Target: PPC domain-containing protein, from Bacteria

Target sequence: MIRSIETFCREASVQMATFSLIGSVRSFTIGGYDQKQQVYVTFTEQEPREIIACTGNVSLKDGNPVVHAHIALSDDQGNTLGGHLFSDTIIFAGEIDLQELEGSPLGRAYDTKTGLMLWKQATNEGEKNGDKHHKSNRTETQTR

Starting design, an 80-residue minibinder: MPDDDLPLRPRNLSLERFVRRMETAMRRLGNSEEEVEAALERIRRSPGDGGRFKLNLYPDPDDDGVEVLFPPFEDYLDDD

Folding the sequences together gives this model.
């Protein structure tokens, strides 16, 4: 699901976009952010669900288009759950309306106050302190 | 232009730039020459703003699960 959108954006040279999506998934992983521990708490099910709403954006991370999306899913009885969409969610069928944006691009950078990868204005030389170490072993915030 | 501080807005491309962009993108996505030619013909008959995409997503595993749709959209609703 997410990788298909990112692949399209890469191949079509889409760097900034907003989108909405409806459809259904075969299986899903969604998450809520624990603000005290600054980690996502995820929930995975191998069960089909209706996508009643999915909204997201596309921006650059290290020169690559990445998707950040939140999703609302319903079962066959109308019960709804939702959260941050994770990349191991498997689409069954989806319909996307995607609007490319032009202008000064927004990147994603680690925000020490929240522990999240948030939008940030581009600098003259790009990110001066992106991921500078060869390896990191800290709690990861999973934004796309 | 050197105006890197421009606010974000919906993209609008000329027909010629949109045609070249879509030809390149569709070939890299693995579409056949026949599929590409059919899509370019649709674009030339009903050009949009070149910045809005309607996509169908299908099950992964190979990223071939994306179909780009072009006007007129009723051609995709053939149930006869």
């Amino acid at each position: 699901m997410i990788r298909s959108i990112e692949t399209f954006c890469r191949e079509a040279s889409v760097q900034m976009a907003t989108f909405s999506l409806i459809g259904s998934v075969r299986s899903f992983t969604i998450g809520g952010y624990d603000q005290k521990q600054q980690v996502y708490v995820t929930f995975t099910e191998q069960e089909p669900r209706e996508i009643i709403a999915c909204t997201g954006n596309v921006s650059l991370k290290d020169g690559n288009p990445v998707v950040h999306a939140h999703i609302a899913l319903s079962d066959d009885q109308g019960n709804t759950l939702g959260g941050h969409l994770f990349s191991d969610t498997i689409i069954f069928a989806g319909e996307i309306d995607l609007q490319e944006l032009e202008g000064s691009p927004l990147g994603r950078a680690y925000d020490t106050k929240t522990g999240l990868m948030l939008w940030k204005q581009a600098t003259n030389e790009g990110e001066k302190n992106g991921d500078k170490h060869h390896k990191s072993n800290r709690t990861e915030t999973q934004t796309r | 232009m050197p105006d890197d501080d421009l606010p974000l807005r919906p993209r609008n491309l000329s027909l010629e730039r949109f045609v070249r962009r879509m030809e390149t993108a569709m070939r890299r996505l693995g579409n056949s020459e026949e599929e590409v030619e059919a899509a370019l013909e649709r674009i030339r008959r009903s050009p949009g703003d070149g910045g809005r995409f309607k996509l169908n997503l299908y099950p992964d595993p190979d990223d071939d699960g994306v179909e780009v749709l072009f006007p007129p959209f009723e051609d995709y609703l053939d149930d006869d």

Everything below comes from computation, not measurement: the structures are predicted, and each outcome is judged from the predicted binding interface.

## Design 1: N12Q + V66T

Both substitutions sit in binder loops. In the starting design, N12 only grazes the target's E102, while V66 rests against the target's S4. N12Q lengthens a polar side chain; V66T swaps a nonpolar side chain for a polar one of similar size.

The modelled interface improves by a large margin, and this design becomes the incumbent. Q12 still only grazes E102, and T66 has no lasting contact of its own. The pose shifts, however: binder helix residues R21, A25 and R28 now rest against the target's A12, F8 and T7 respectively. The gain may come from this resettling, but the direct contacts of the two new residues don't explain it, and the pair can't be separated.

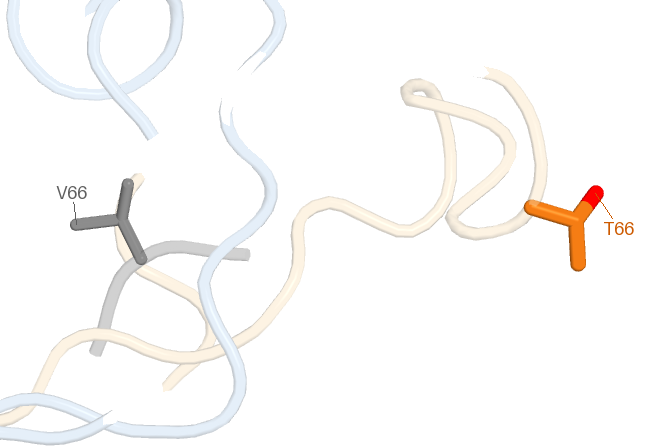
V66T in close-up, the old binder laid onto the new pose, with the old side chain gray and the new one orange; target residues are blue in these views, but none is close enough to be drawn here. Throughout, dashed lines are the polar contacts of just the one model drawn; only those that persist from model to model count as bonds in the text.

## Design 2: R42F + V68I

R42 lies in the binder's second helix and V68 in a loop near its C-terminal end. Neither has a lasting contact with the target in the incumbent. R42F replaces a positive charge with an aromatic ring, and V68I adds a little nonpolar bulk.

Predicted affinity falls, so the incumbent stays. F42 still touches nothing on the target, and I68 just grazes S4. The pose shifts again, and the helix contacts to A12, F8 and T7 that arrived with design 1 are lost. Neither new side chain makes a contact that would account for this.

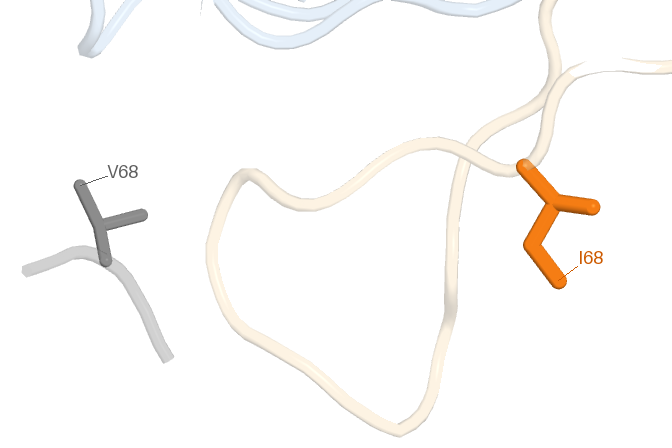
V68I in close-up, the old binder laid onto the new pose, with no target residue close enough to be drawn.

## Design 3: K54R + L55A

These neighbors lie in the binder strand that pairs with the target. K54 rests against the target's D97. L55 pairs backbone to backbone with the target's I96 and also covers it with its side chain. K54R keeps the positive charge, while L55A removes most of a nonpolar side chain.

The modelled interface deteriorates sharply, and the incumbent stays. The prediction no longer settles on a trustworthy pose, so there are no new contacts to read. Lost nonpolar cover over I96 is a possible cause, but the two substitutions are tested together.

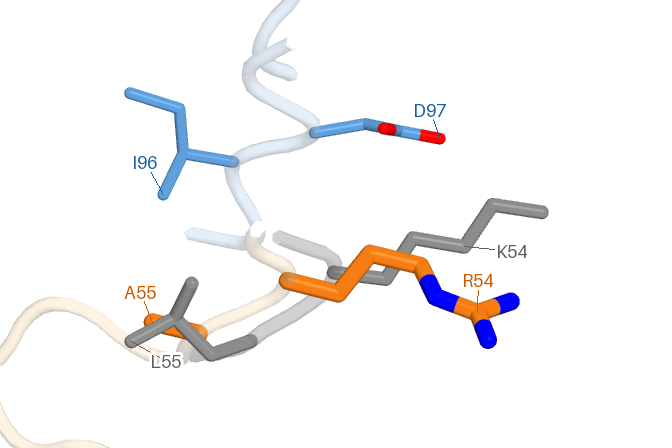
L55A and K54R in close-up, with the target's I96 and D97.

## Design 4: L8F + K54R

L8, in the binder's N-terminal loop, nestles among the target's M16, G103 and L106. K54 again lies against D97. L8F offers a larger, aromatic side chain; K54R keeps the charge.

Predicted affinity falls, and the incumbent stays. F8 actually touches more of the target, adding L101 and S104, and R54 keeps its place against D97. But the binder's L6, two residues before position 8, loses its contact with G103 and its backbone hydrogen bonds with S104. The bulkier ring probably disturbs this loop.

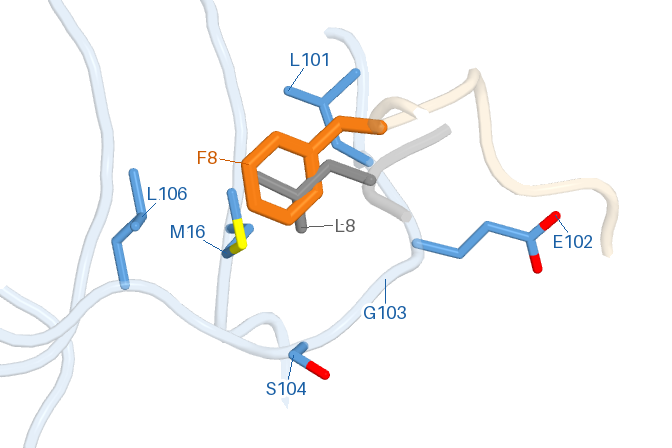
L8F in close-up, with the target's M16, L101, E102, G103, S104 and L106.

## Design 5: L8F + R42F

Here L8F, at the same M16, G103 and L106 site, is joined by R42F in the second helix, where the arginine has no lasting contact with the target.

The modelled interface deteriorates sharply, leaving the incumbent in place. F8 touches M16, L101 and L106 but no longer G103, and L6 again gives up both G103 and S104. F42 stays clear of the target. The loop disturbance fits the extra size of phenylalanine; what R42F contributes can't be read from the contacts.

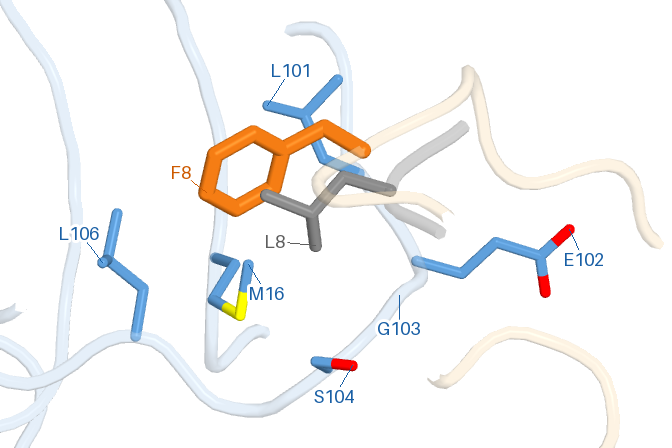
L8F in close-up, with the target's M16, L101, E102, G103, S104 and L106.

## Design 6: L8F + L55A

This design combines the larger ring at position 8 with the smaller side chain at position 55. In the incumbent, L8 contacts M16, G103 and L106, while L55 covers I96 and pairs with its backbone.

Predicted affinity drops steeply, and the incumbent stays. No dependable pose emerges, so the fate of either contact is unknown. Too much bulk at one site and too little at the other could both contribute, but this design can't divide the blame.

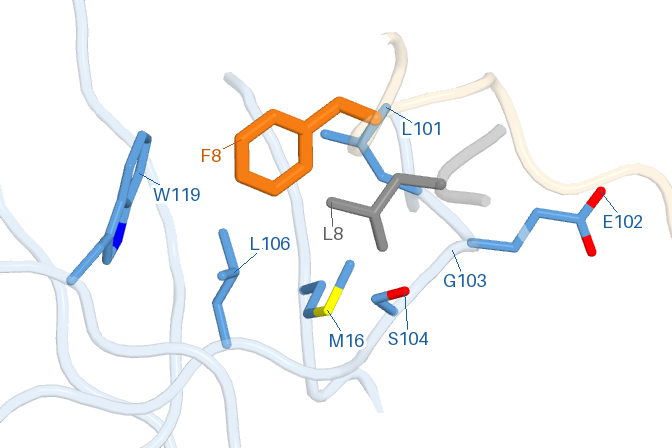
L8F in close-up, with the target's M16, L101, E102, G103, S104, L106 and W119.

## Design 7: F53I + L55A

Both residues belong to the pairing strand. F53 rests against the target's F8 and L98 and pairs with the backbone of L98. L55 does the same kind of double duty at I96. Both substitutions reduce nonpolar bulk, F53I modestly and L55A more severely.

The modelled interface improves, and this design becomes the incumbent. I53 keeps F8 and the backbone pairing with L98 but loses the side-chain contact there. A55 keeps only its backbone pairing with I96. Meanwhile the binder's R21 moves against the target's F8 and V14. Slimmer strand side chains may let the helix sit closer, though neither substitution is isolated.

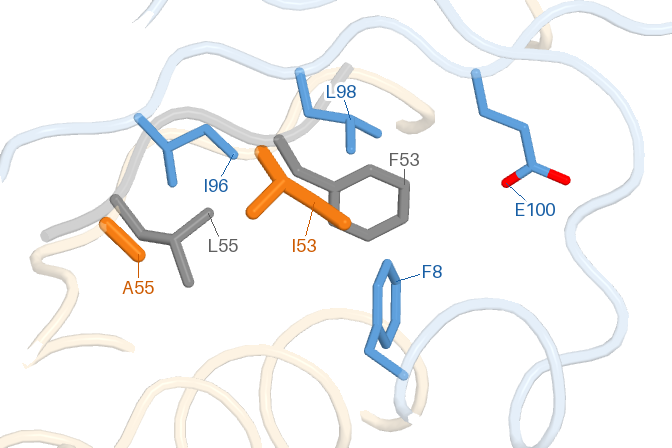
F53I and L55A in close-up, with the target's F8, I96, L98 and E100.

## Design 8: P2S + L8F

P2, near the binder's N-terminus, has no lasting contact with the target. L8 still sits among M16, G103 and L106. P2S exchanges a rigid residue for a small polar one, and L8F brings back the ring.

The modelled interface deteriorates sharply, so the incumbent stays. S2 remains out of contact. F8 holds all three of the leucine's neighbors, yet L6 again loses G103 and S104. Keeping the contacts at position 8 is evidently not enough, which again suggests that the ring's size upsets the loop around it.

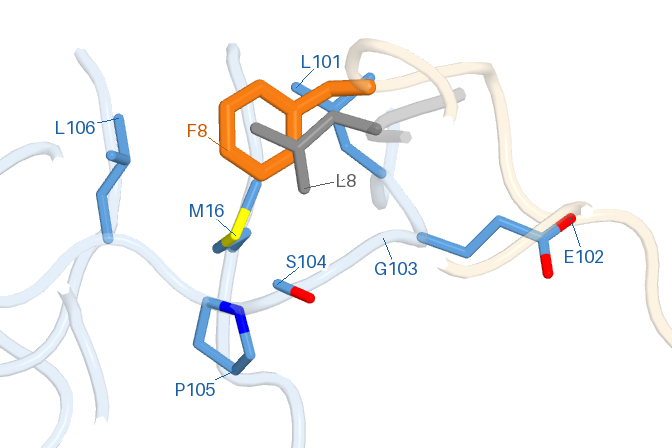
L8F in close-up, with the target's M16, L101, E102, G103, S104, P105 and L106.

## Design 9: D60S + V68I

Both positions are in loops at the edge of the interface. D60 lightly touches the target's S4, and V68 lightly touches R3 and S87. D60S removes a negative charge; V68I adds nonpolar bulk.

Predicted affinity falls a long way, and the incumbent stays. Neither new residue keeps a lasting contact. The pose also shifts, costing L8 its contact with M16, R9 its contact with E102, and R21 its contact with F8. These distant losses fit the poor outcome, but how such lightly placed substitutions would cause them is unclear.

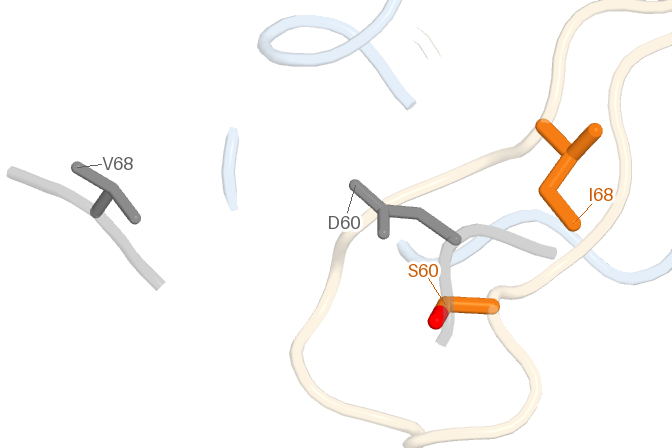
V68I and D60S in close-up, the old binder laid onto the new pose, with no target residue close enough to be drawn.

## Design 10: L8F + E67R

L8 contacts M16, G103 and L106. E67, in a loop, forms a salt bridge with the target's R138 and hydrogen bonds with S87, although it also sits near the like-charged D88. E67R reverses its charge.

The modelled interface deteriorates sharply, and the incumbent stays. R67 has no lasting contact with the target. F8 touches L101 and L106 only, and L6 loses G103 and S104 once more. A positive charge facing R138 should be repelled, so both substitutions plausibly hurt.

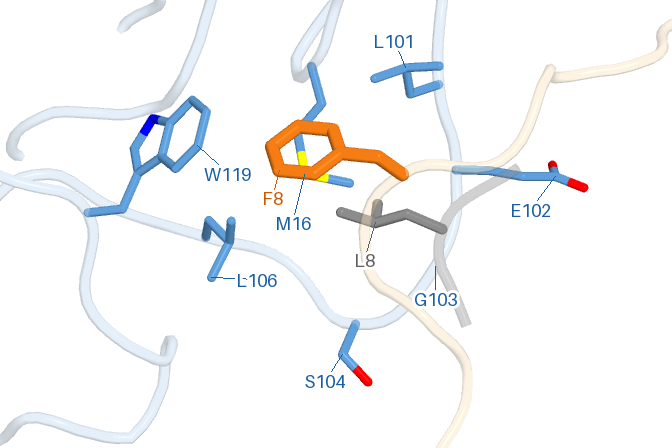
L8F in close-up, with the target's M16, L101, E102, G103, S104, L106 and W119.

## Design 11: L6Y + P59R

L6, in the N-terminal loop, rests against G103 and shares backbone hydrogen bonds with S104. P59, in the loop after the pairing strand, lies against the target's R26, I91 and F92. L6Y introduces a large aromatic side chain, and P59R a long, charged one.

Predicted affinity drops heavily, leaving the incumbent in place. Y6 loses every lasting contact with the target. R59 moves to I90 and gains backbone pairing with F92, but no longer touches R26, whose like charge would be expected to repel it. R21 also leaves F8 and V14.

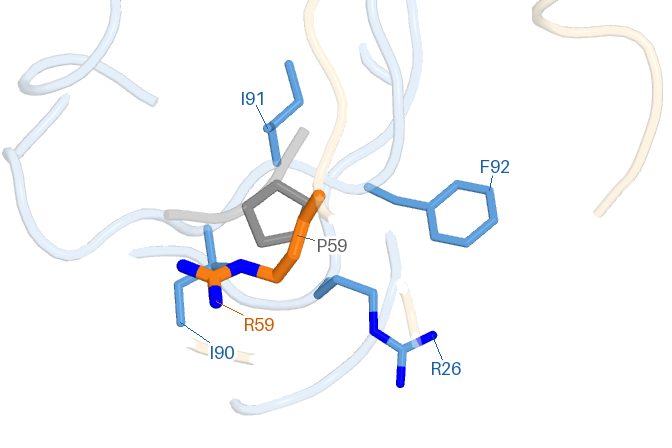
P59R in close-up, with the target's R26, I90, I91 and F92.

## Design 12: D4N + D63I

D4, near the N-terminus, grazes the target's S104. D63, in a loop, forms a salt bridge with the target's R3. Both substitutions remove a negative charge: D4N stays polar, while D63I becomes nonpolar.

The modelled interface holds level, and the incumbent stays. N4 loses its light touch on S104. I63 gives up the salt bridge but rests against R3, S4 and T7, and nearby D64 gains a hydrogen bond to the backbone of M1. The broader nonpolar contact may roughly repay the lost charge pair.

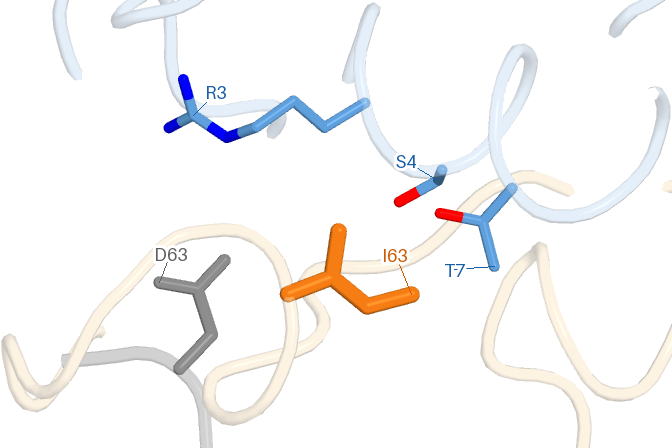
D63I in close-up, the old binder laid onto the new pose, with the target's R3, S4 and T7.

## Design 13: R21Y + L57F

R21, in the binder's first helix, touches F8, A12 and V14 and forms a salt bridge with the target's E100. L57, on the pairing strand, rests against L21, I91 and G94 and pairs with G94's backbone. R21Y removes the charge, and L57F enlarges the nonpolar side chain.

The modelled interface deteriorates sharply, and the incumbent stays. There is no reliable pose to show new contacts. Tyrosine can't replace arginine's salt bridge with E100, which may be part of the cost; the effect of L57F is not isolated.

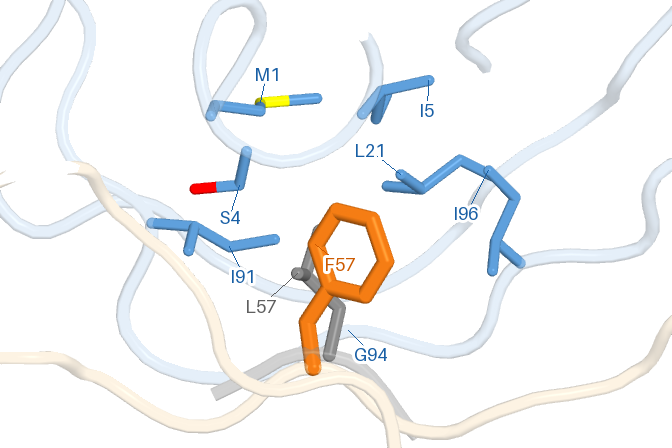
L57F in close-up, with the target's M1, S4, I5, L21, I91, G94 and I96.

## Design 14: L6E + K54R

L6 contacts G103 and S104, and K54 rests against D97. L6E replaces a nonpolar side chain with a negatively charged one, while K54R preserves the positive charge.

Predicted affinity is essentially unchanged, and the incumbent stays. E6 keeps the contact with G103 and the backbone hydrogen bonds with S104. R54 stays against D97 and adds a salt bridge. Since the hydrogen bonds at position 6 come from the backbone, the loop can probably tolerate a different side chain when its path is preserved.

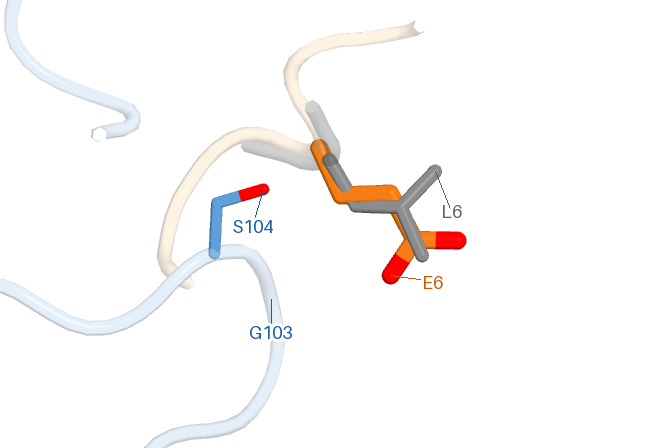
L6E in close-up, with the target's G103 and S104.

## Design 15: D4N + E67K

D4 grazes S104, and E67 bonds with S87 and R138 while sitting near D88. D4N removes a negative charge, and E67K reverses one.

The modelled interface deteriorates sharply, so the incumbent stays. N4 still grazes S104, but K67 has no lasting contact with the target. R21 also loses F8 and V14. As with arginine at this position, lysine's positive charge is poorly suited to R138, a likely reason for the decline.

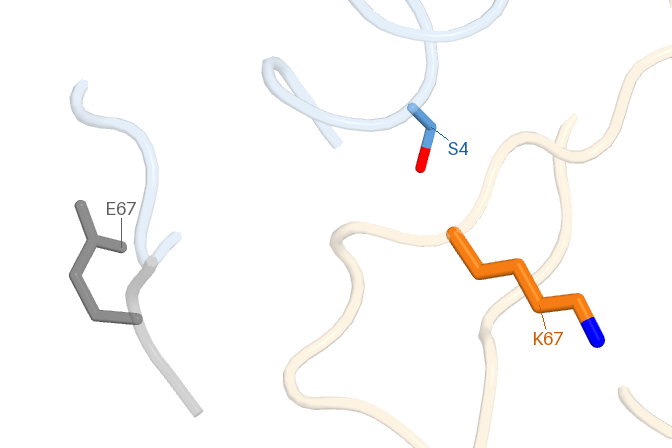
E67K in close-up, the old binder laid onto the new pose, with the target's S4.

## Design 16: A25Y + R52L

A25, in the first helix, rests against the target's F8. R52, at the start of the pairing strand, forms a salt bridge with D97. A25Y adds a large aromatic side chain, and R52L removes a positive charge.

Predicted affinity falls steeply, and the incumbent stays. Y25 still touches F8, but R21 and T24 no longer do. L52 lies against Q99 instead of pairing with D97, though K54 picks up a salt bridge there. Extra bulk in the helix and the lost charge at position 52 are both plausible causes.

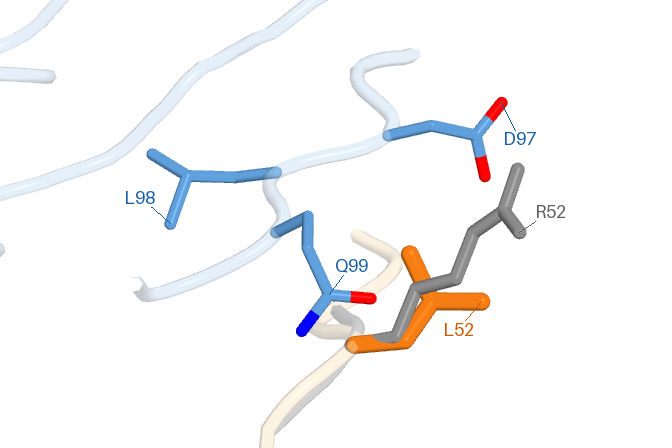
R52L in close-up, with the target's D97, L98 and Q99.

## Design 17: L8F + I53V

L8 contacts M16, G103 and L106. I53 rests against F8 and pairs with the backbone of L98. L8F enlarges the loop side chain, while I53V trims the strand side chain slightly.

The modelled interface deteriorates sharply, leaving the incumbent in place. V53 keeps its contacts and even adds side-chain contact with L98. F8 loses all lasting contact with the target, and L6 again loses G103 and S104. The visible damage is in the loop, consistent with a ring too large for it.

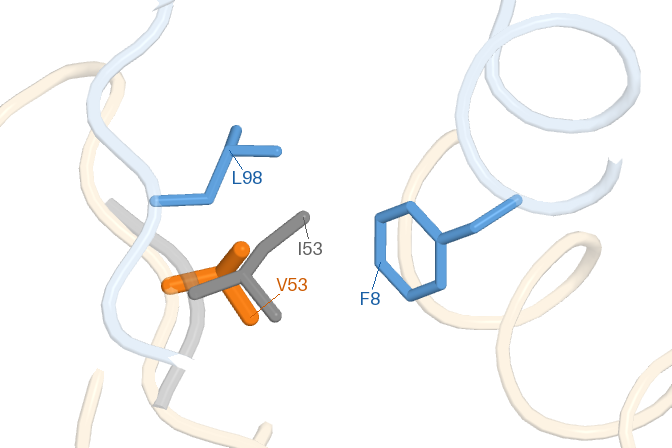
I53V in close-up, with the target's F8 and L98.

## Design 18: L6R + L57Q

L6 holds G103 and S104. L57 covers L21, I91 and G94 and pairs with G94's backbone. L6R adds a long, positively charged side chain; L57Q makes a nonpolar position polar.

Predicted affinity drops heavily, and the incumbent stays. With no pose to rely on, the new contacts are unknown. A polar glutamine is a poor match for L21 and I91, which may explain part of the loss, but L6R could matter too.

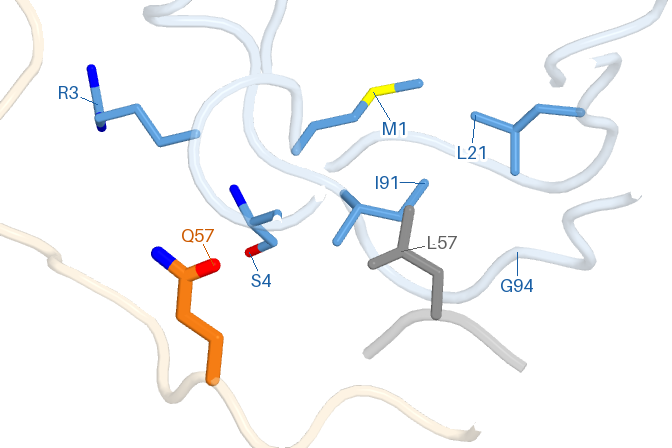
L57Q in close-up, the variant laid onto the earlier design's pose, with the target's M1, R3, S4, L21, I91 and G94.

## The overall best

Design 7 is the overall best, carrying N12Q + V66T + F53I + L55A. Its predicted interface is far better than that of the starting design.

Final sequence: MPDDDLPLRPRQLSLERFVRRMETAMRRLGNSEEEVEAALERIRRSPGDGGRIKANLYPDPDDDGTEVLFPPFEDYLDDD

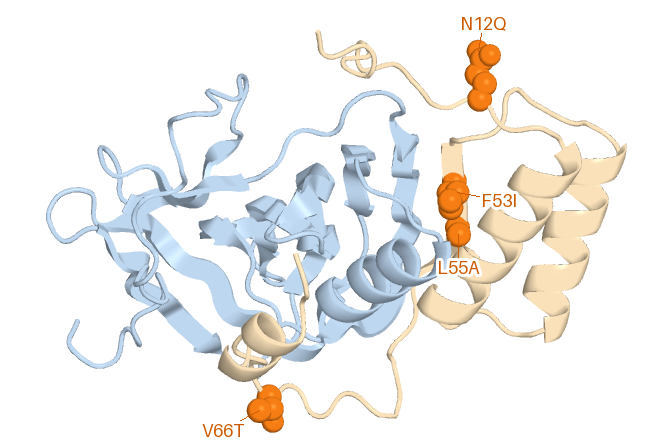
The whole final complex, with the target pale blue, the binder pale orange, and the side chains that differ from the start shown as orange spheres.

## What this target wants from a binder

The predictions favor a strand that pairs with the target's G94, I96 and L98, flanked by a well-ordered N-terminal loop and a helix. On the strand, position 57 appears to want leucine, facing L21 and I91; designs with phenylalanine or glutamine there fare far worse, though always alongside another substitution. Positions 53 and 55 can be slimmer: isoleucine and alanine work together in the best design. L55A does badly in two other combinations, so it is not a safe change by itself.

In the N-terminal loop, leucine at position 8 is the clearest preference. Phenylalanine loses in every pairing, and wherever a pose can be read, L6 lets go of G103 and S104. Position 6 seems to need its backbone contacts more than a particular side chain: glutamate is tolerated, whereas the designs with tyrosine or arginine fail badly in company.

Charge should complement the target. The predictions favor a negative residue at position 67, facing R138, and positive residues at 21 and 52, facing E100 and D97. Either lysine or arginine may serve at 54. Position 63 accepts aspartate or isoleucine next to R3. R9 and R11, which form salt bridges with E102 and E100, look important but are never varied.

The main things to avoid are extra bulk at position 8, positive charge at 67, and polar side chains at 57. Proline at 59 also looks worth keeping beside R26, I91 and F92. R42F and V68I bring no benefit in any combination, and the contacts don't say why.